The target is a four-helix bundle copper-binding protein from Pseudomonadota.

Target sequence: MSEKEIESKKQQQEKEGISRRDVLLGMGAAATMAYAGSASAAAKGHDHSKHSTQLTDVMDGVNACLDKGRRCIAHCMVSFTEGDTELAECASKAQEMMSVCGGFAYLVASNSSYTKEYAQICEKVCEDCAKECKKHEKHIECDACGKACDDLVDAIKLSIS

Starting binder: SSSKEKVVKIAIAFMNGDFNKTGELFDDLEDEDDDDIVDKVLEILEALQAGDFETAAKIMKEIS

Predicted structure:
């Protein structure tokens, strides 16, 4: 066998040597970089009641959206394995909402100068999420997520502008 | 538990950002299930990571 053939087989074996676990760990590492702060906060509960917030209603609304969004997505995963794929767009909007609202939670809690500008984006994302969730209101988890989104939009309009 | 239940638990842990739990559940799947199901779970997680819930739903439906 020529040295070219041996080297080609080594490259192919190295590519084929990537285990499924290595692929999974790679996905987790990328996701961890994107959500490192959020995952830590969710896991340990840097939920300190000593936080001085002047926007308590907005923060409560954000936390409700994150809780109901998580429950909604879990319900969608179950529904998918039961053959009900009509919830795919609802899951997509809920995940988008949670990603945006997760960032918003930090800005609100820290009294960031970017809170007002970011709130406008959060309103639009929440309105779109609520619109999609209402199409599926027969699912308690989707209905609850949509209502939490509406409540957050109302809290933002009353407290931030 | 059934392969469907394992797949759901993995997907939920992944969507919650609990990647330690995701890895633990995935290792259990590799030990207990067909290579075909394990490959499909990787495709599901790749789709979920990309926000492609339509593809994830189709694959999850096929496993059941």
């Amino acid at each position: 066998m020529s040295e070219k053939e041996i080297e080609s087989k080594k490259q192919q074996q190295e590519k084929e040597g990537i285990s499924r676990r290595d692929v999974l760990l790679g996905m987790g590492a990328a996701a961890t970089m994107a959500y490192a702060g959020s995952a830590s906060a969710a896991a340990k509960g840097h939920d300190h009641s000593k936080h001085s917030t002047q926007l308590t209603d907005v923060m409560d609304g954000v936390n409700a959206c994150l809780d109901k969004g998580r429950r909604c997505i879990a319900h969608c995963m179950v529904s998918f394995t039961e053959g009900d794929t009509e919830l795919a767009e609802c899951a997509s909007k809920a995940q988008e909402m949670m990603s945006v609202c997760g960032g918003f939670a930090y800005l609100v809690a820290s009294n960031s100068s970017y809170t007002k500008e970011y709130a406008q984006i959060c309103e639009k994302v929440c309105e779109d999420c609520a619109k999609e969730c209402k199409k599926h209101e027969k699912h308690i988890e989707c209905d609850a997520c949509g209502k939490a989104c509406d409540d957050l939009v109302d809290a933002i309009k009353l407290s931030i502008s | 538990s059934s392969s469907k239940e394992k797949v759901v638990k993995i997907a939920i842990a992944f969507m919650n950002g609990d990647f330690n739990k995701t890895g633990e559940l995935f290792d259990d799947l590799e030990d207990e299930d067909d290579d075909d199901i394990v490959d499909k779970v990787l495709e599901i997680l790749e789709a979920l990571q990309a926000g492609d819930f339509e593809t994830a739903a189709k694959i999850m439906k096929e496993i059941s």

All structures and binding effects here are computer predictions, not measurements.

## Variant 1

Problem: The binder's I12 rests on the target's A74 and M77, and its F53 on M77, A88, A91, S92 and Q95. Assume I12L and F53W are introduced. Is binding predicted to drop?

Solution: No, it's predicted to rise, and this becomes the current lead. L12 keeps the same partners, while W53 leaves A88, reaches the target's I73 and F80, and hydrogen-bonds to Q95. The larger ring probably fills this patch better, though neither swap is tested alone.

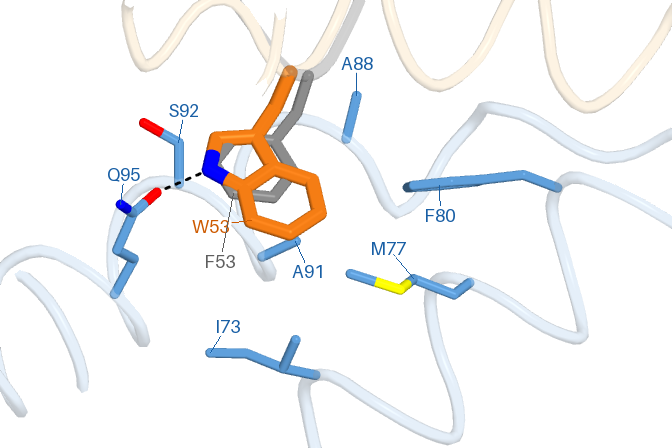
F53W beside target I73, M77, F80 and Q95, with the old side chain gray, the new one orange and target residues blue. Dashes in these pictures mark polar contacts in a single prediction; a bond that most other predictions lack is treated as absent in the text.

## Variant 2

Problem: Binder K58 grazes target T85, and binder K61 lies against G83 and T85. May I ask whether K58E with K61E is bad news for binding?

Solution: Yes, the prediction is bad news. No reliable pose emerges, so the cause is uncertain, but the added negative charge may repel the target's nearby E82.

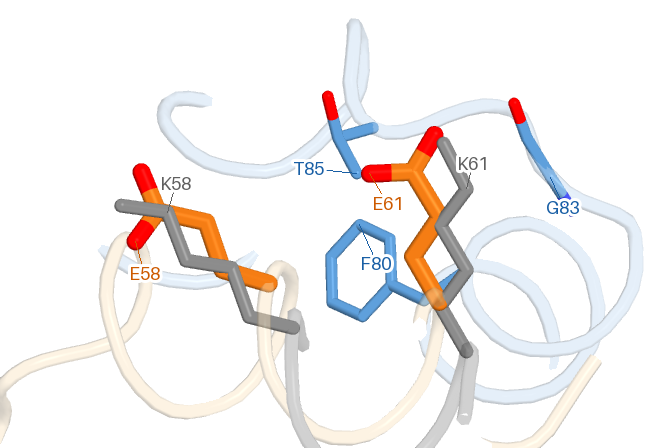
K58E and K61E near target F80, G83 and T85.

## Variant 3

Problem: Binder M15 touches target Q95, and binder A57 sits against F80 and T85. By your best estimate, do M15W and A57L together strengthen, weaken or preserve binding?

Solution: They weaken it greatly, by this estimate. The binder cannot be placed with confidence. Both swaps add bulk, and either could crowd the interface.

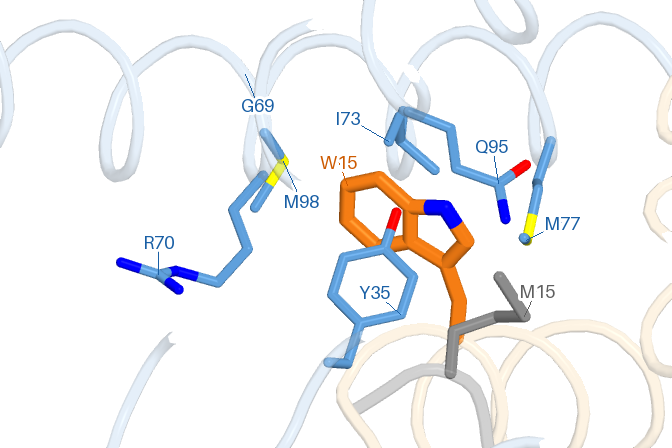
M15W near target I73, M77 and Q95, with the variant laid onto the earlier pose.

## Variant 4

Problem: Binder A56 has no lasting contact with the target. Does A56V strengthen the binder's hold?

Solution: No, predicted binding stays roughly where it was, so the swap is not kept. V56 reaches target F80, but this small hydrophobic contact apparently adds little.

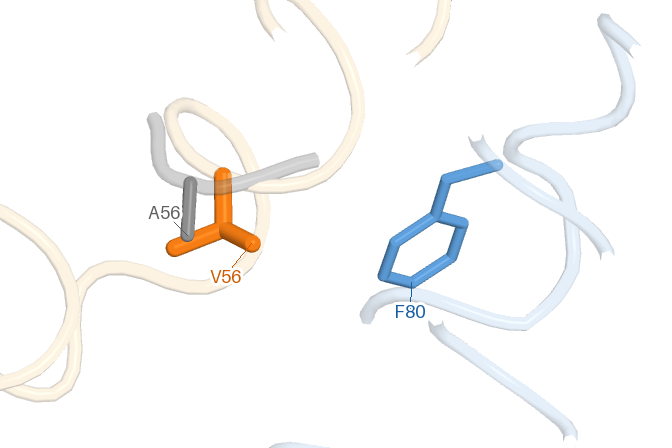
A56V beside target F80.

## Variant 5

Problem: Binder N16 brushes target Y35, A36 and R70, while binder D39 forms a salt bridge with R20. Assume N16A and D39E are introduced. Is binding predicted to drop?

Solution: No, it's predicted to stay about level, and the current lead stands. A16 skims target T32 and Y35, and E39 loses the salt bridge despite keeping its charge. That bridge may therefore be dispensable.

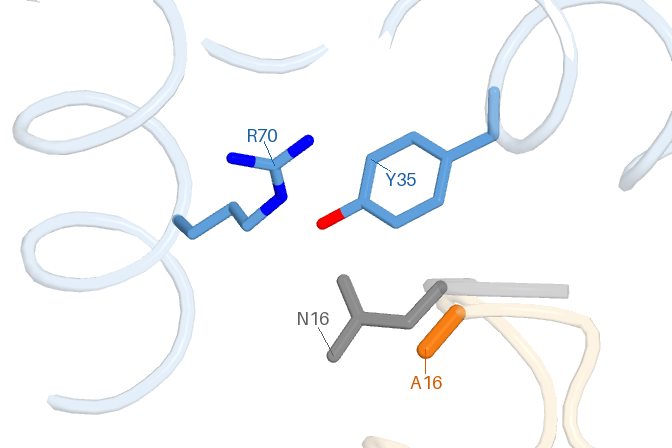
N16A near target Y35 and R70.

## Variant 6

Problem: Binder A57 nestles against target F80 and T85. If you don't mind my asking, is A57F bad news for binding?

Solution: Yes, it's predicted to be very bad news. No trustworthy pose is found. A phenyl ring probably cannot fit where a methyl group sits, which could also explain the result with A57L.

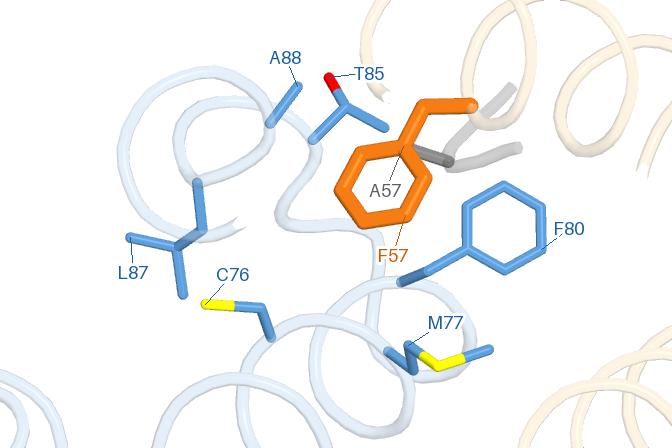
A57F among target M77, F80, T85 and A88.

## Variant 7

Problem: Binder L45 leans on target M27, and binder M60 on M77 and F80. Would you estimate that L45D with M60E strengthens, weakens or preserves binding?

Solution: The pair weakens it sharply, by this estimate, leaving no dependable pose. Both swaps put charges against hydrophobic surface, where shedding water is likely to be costly.

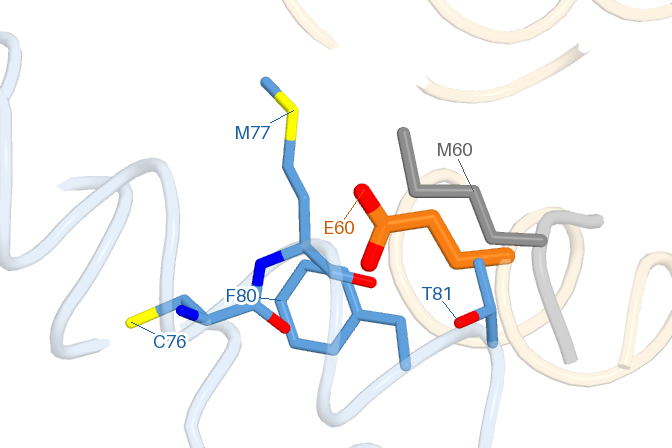
M60E near target M77, F80 and T81, with the variant laid onto the earlier pose.

## Variant 8

Problem: Binder N16 only grazes target Y35, A36 and R70, and binder F19 lies on G28 and T32. Do N16F and F19Y strengthen the binder's hold?

Solution: Yes, they strengthen predicted binding, giving a new lead. F16 settles against target R70, I73 and M98, while Y19 meets G28 and A31. The added hydrophobic contact at position 16 is a plausible cause, but Y19 may contribute.

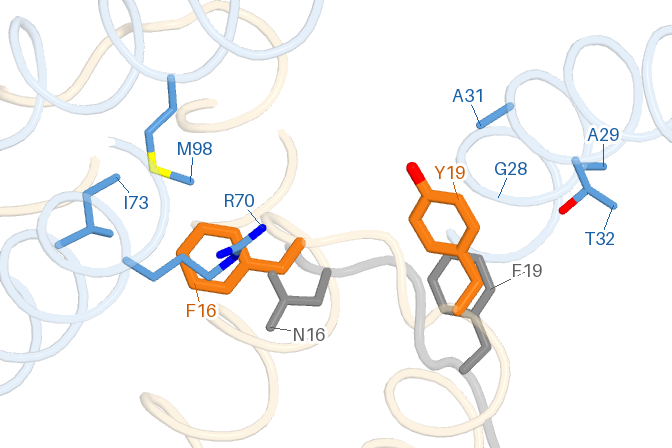
N16F and F19Y with target G28, A31, R70, I73 and M98.

## Variant 9

Problem: Binder M15 rests against target Q95. Assume M15N is introduced. Is binding predicted to drop?

Solution: No, it's predicted to rise greatly, and the swap joins the current lead. N15 touches target M77 and hydrogen-bonds to Q95, while binder W53 gives up its own bond to Q95. A compact amide seems to suit this polar partner better than a long, greasy chain.

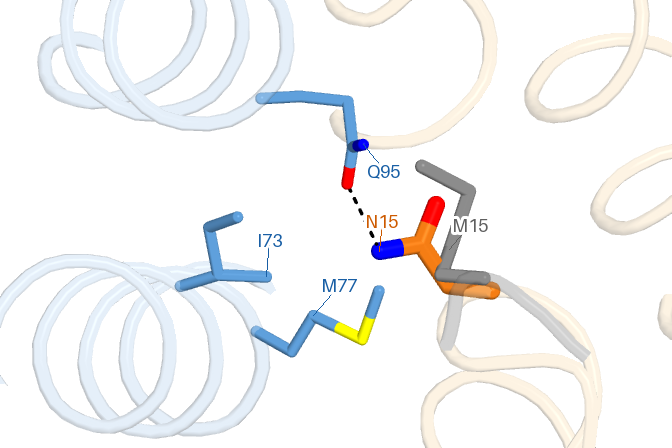
M15N beside target I73, M77 and Q95.

## Variant 10

Problem: Binder E54 brushes target A88, and binder A57 fits against F80 and T85. May I ask whether E54Q with A57G is bad news for binding?

Solution: Yes, very bad news in the prediction. Q54 makes fuller contact with target A88, but G57 hardly reaches F80 and T85. Glycine may leave a gap and loosen the helix, though its effect is not isolated.

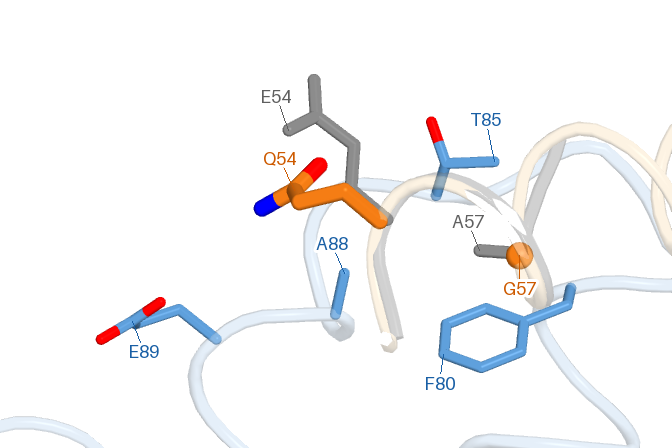
E54Q and A57G near target F80, T85 and A88.

## Variant 11

Problem: Binder W53 spans target I73, M77, F80, A88, A91, S92 and Q95. What is your best estimate: does W53Y strengthen, weaken or preserve binding?

Solution: It weakens it greatly, by this estimate. Y53 loses target I73, M77 and F80 while keeping the rest. Tryptophan's double ring appears necessary to reach that hydrophobic side of the patch.

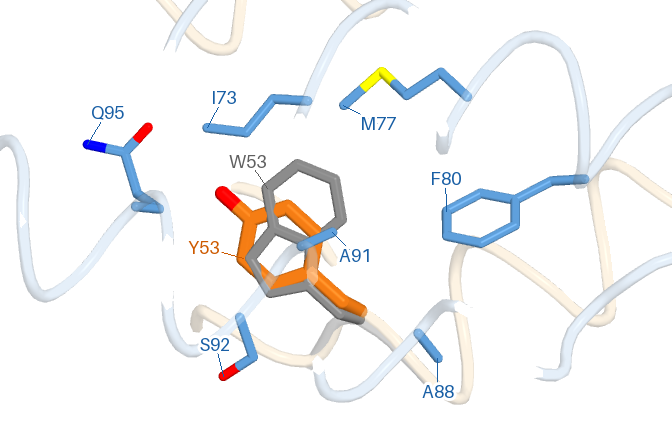
W53Y among target I73, M77, F80, A91 and Q95.

## Variant 12

Problem: Binder D39 forms a salt bridge with target R20, and binder L42 presses against the same arginine. Do D39V and L42A strengthen the binder's hold?

Solution: No, predicted binding gets weaker. V39 has no stable partner, and A42 only skims target V23. Since variant 5 tolerates losing the bridge, the missing leucine is the likelier cause.

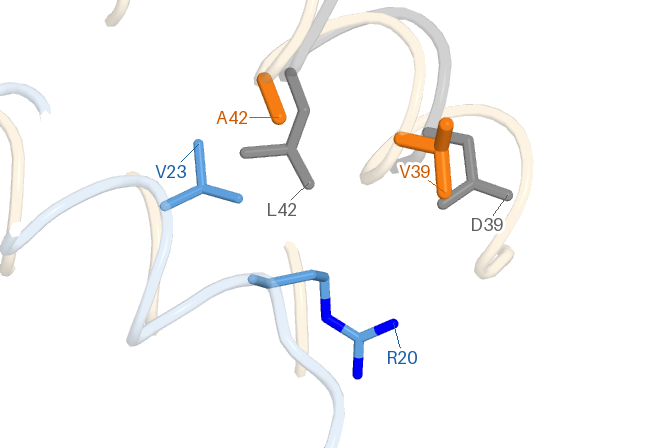
D39V and L42A near target R20 and V23.

## Variant 13

Problem: Binder F16 covers target R70, I73 and M98, and binder L42 touches R20. Assume F16Q and L42H are introduced. Is binding predicted to drop?

Solution: Yes, it's predicted to drop steeply. Q16 just brushes target R70, H42 makes no lasting contact, and binder D35 loses a salt bridge with R20. Giving up hydrophobic packing at both sites probably accounts for it.

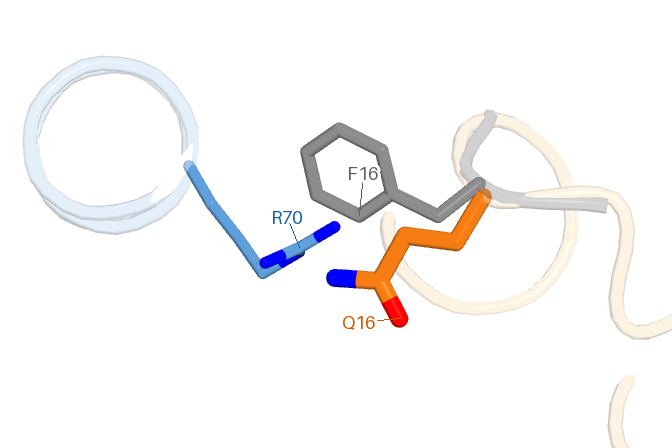
F16Q near target R70, with the old binder laid onto the new pose.

## Variant 14

Problem: Binder D39 pairs with target R20, while binder I63, in the terminal loop, has no regular target contact. Might I ask whether D39G with I63E is bad news for binding?

Solution: Yes, it's expected to be very bad news. Neither new residue holds the target, and binder K61 loses its backbone hydrogen bond to target F80. The contacts hardly explain so large a fall, but either swap might destabilize the binder's fold.

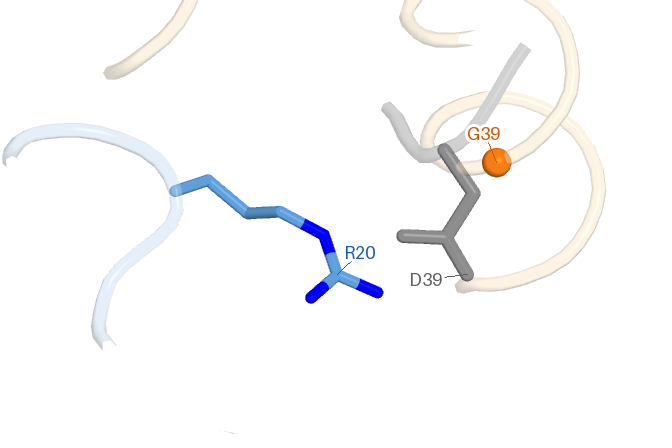
D39G near target R20.

## Variant 15

Problem: Binder F16 lies on target R70, I73 and M98, and binder W53 fills the patch running from I73 and F80 to Q95. Do you estimate that F16Q with W53L strengthens, weakens or preserves binding?

Solution: The pair weakens it severely, by this estimate. No convincing pose remains. Removing both aromatic rings probably strips away too much packing.

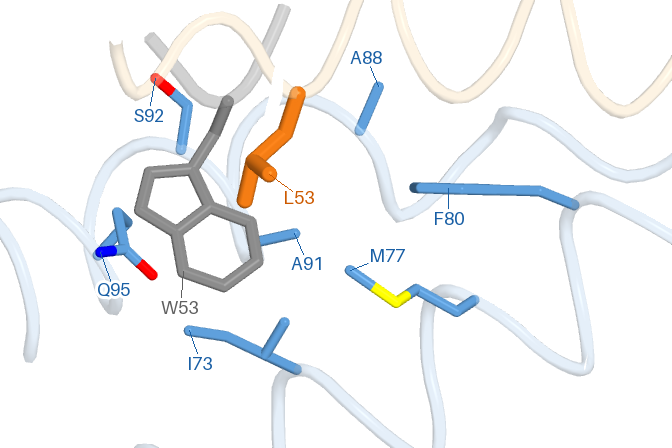
W53L among target I73, M77, F80 and Q95.

## Variant 16

Problem: Binder K4 touches target T81 and hydrogen-bonds to its backbone. Binder K61 rests on G83 and T85 and shares a backbone hydrogen bond with F80. Do K4I and K61F strengthen the binder's hold?

Solution: No, predicted binding gets much weaker. I4 still touches target T81 and F61 meets E82 and G83, but both hydrogen bonds vanish, and binder V8 leaves M77 and V78. Although binder S64 gains a bond to T81, this polar edge seems to suit the lysines better.

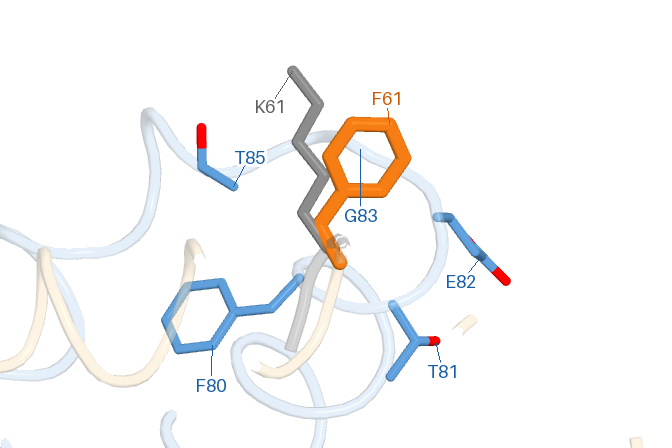
K61F near target F80, E82, G83 and T85.

## Variant 17

Problem: Binder N15 touches target M77 and hydrogen-bonds to Q95. Assume N15Y is introduced. Is binding predicted to drop?

Solution: Yes, it's predicted to drop a long way. Y15 contacts target I73, M77 and Q95, but the hydrogen bond passes back to binder W53. Binder L12 loses I73 and F16 loses M98, suggesting that the ring displaces its neighbors.

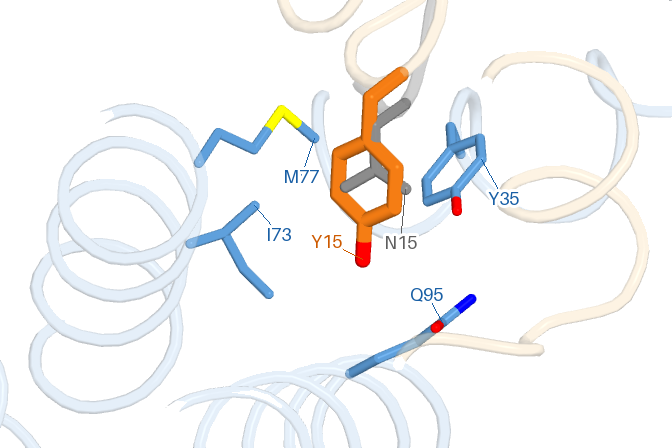
N15Y beside target I73, M77 and Q95.

## What the target wants

The best design is variant 9, which carries I12L, M15N, N16F, F19Y and F53W and is predicted to bind far better than the start.

Final binder: SSSKEKVVKIALAFNFGDYNKTGELFDDLEDEDDDDIVDKVLEILEALQAGDWETAAKIMKEIS

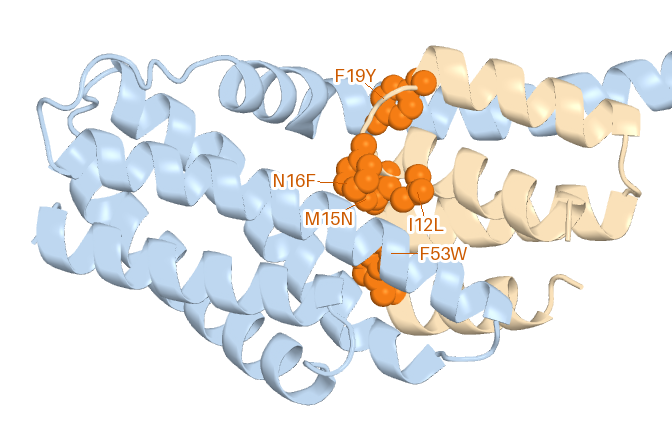
The final complex, with the target pale blue, the binder pale orange and the changed side chains as orange spheres.

The predictions favor hydrophobic cover over the target's I73, M77 and F80, supplied by the binder's W53, L12 and M60. Single swaps give the clearest guidance: tryptophan over tyrosine at binder position 53, a compact hydrogen-bonding asparagine at 15 facing target Q95, and alanine over a bulky ring at 57.

Paired swaps suggest, less firmly, aromatic rings at binder positions 16 and 19, leucines at 42 and 45 against target R20 and M27, and lysines at 4 and 61 around target T81 and G83. The salt bridge from binder D39 appears less important.

The predictions disfavor bulk at binder positions 15 and 57 and a smaller side chain at 53. They also caution against glycine at 39 or 57 and acidic residues at 45, 58, 60 or 61, although each of those is tried only alongside another swap.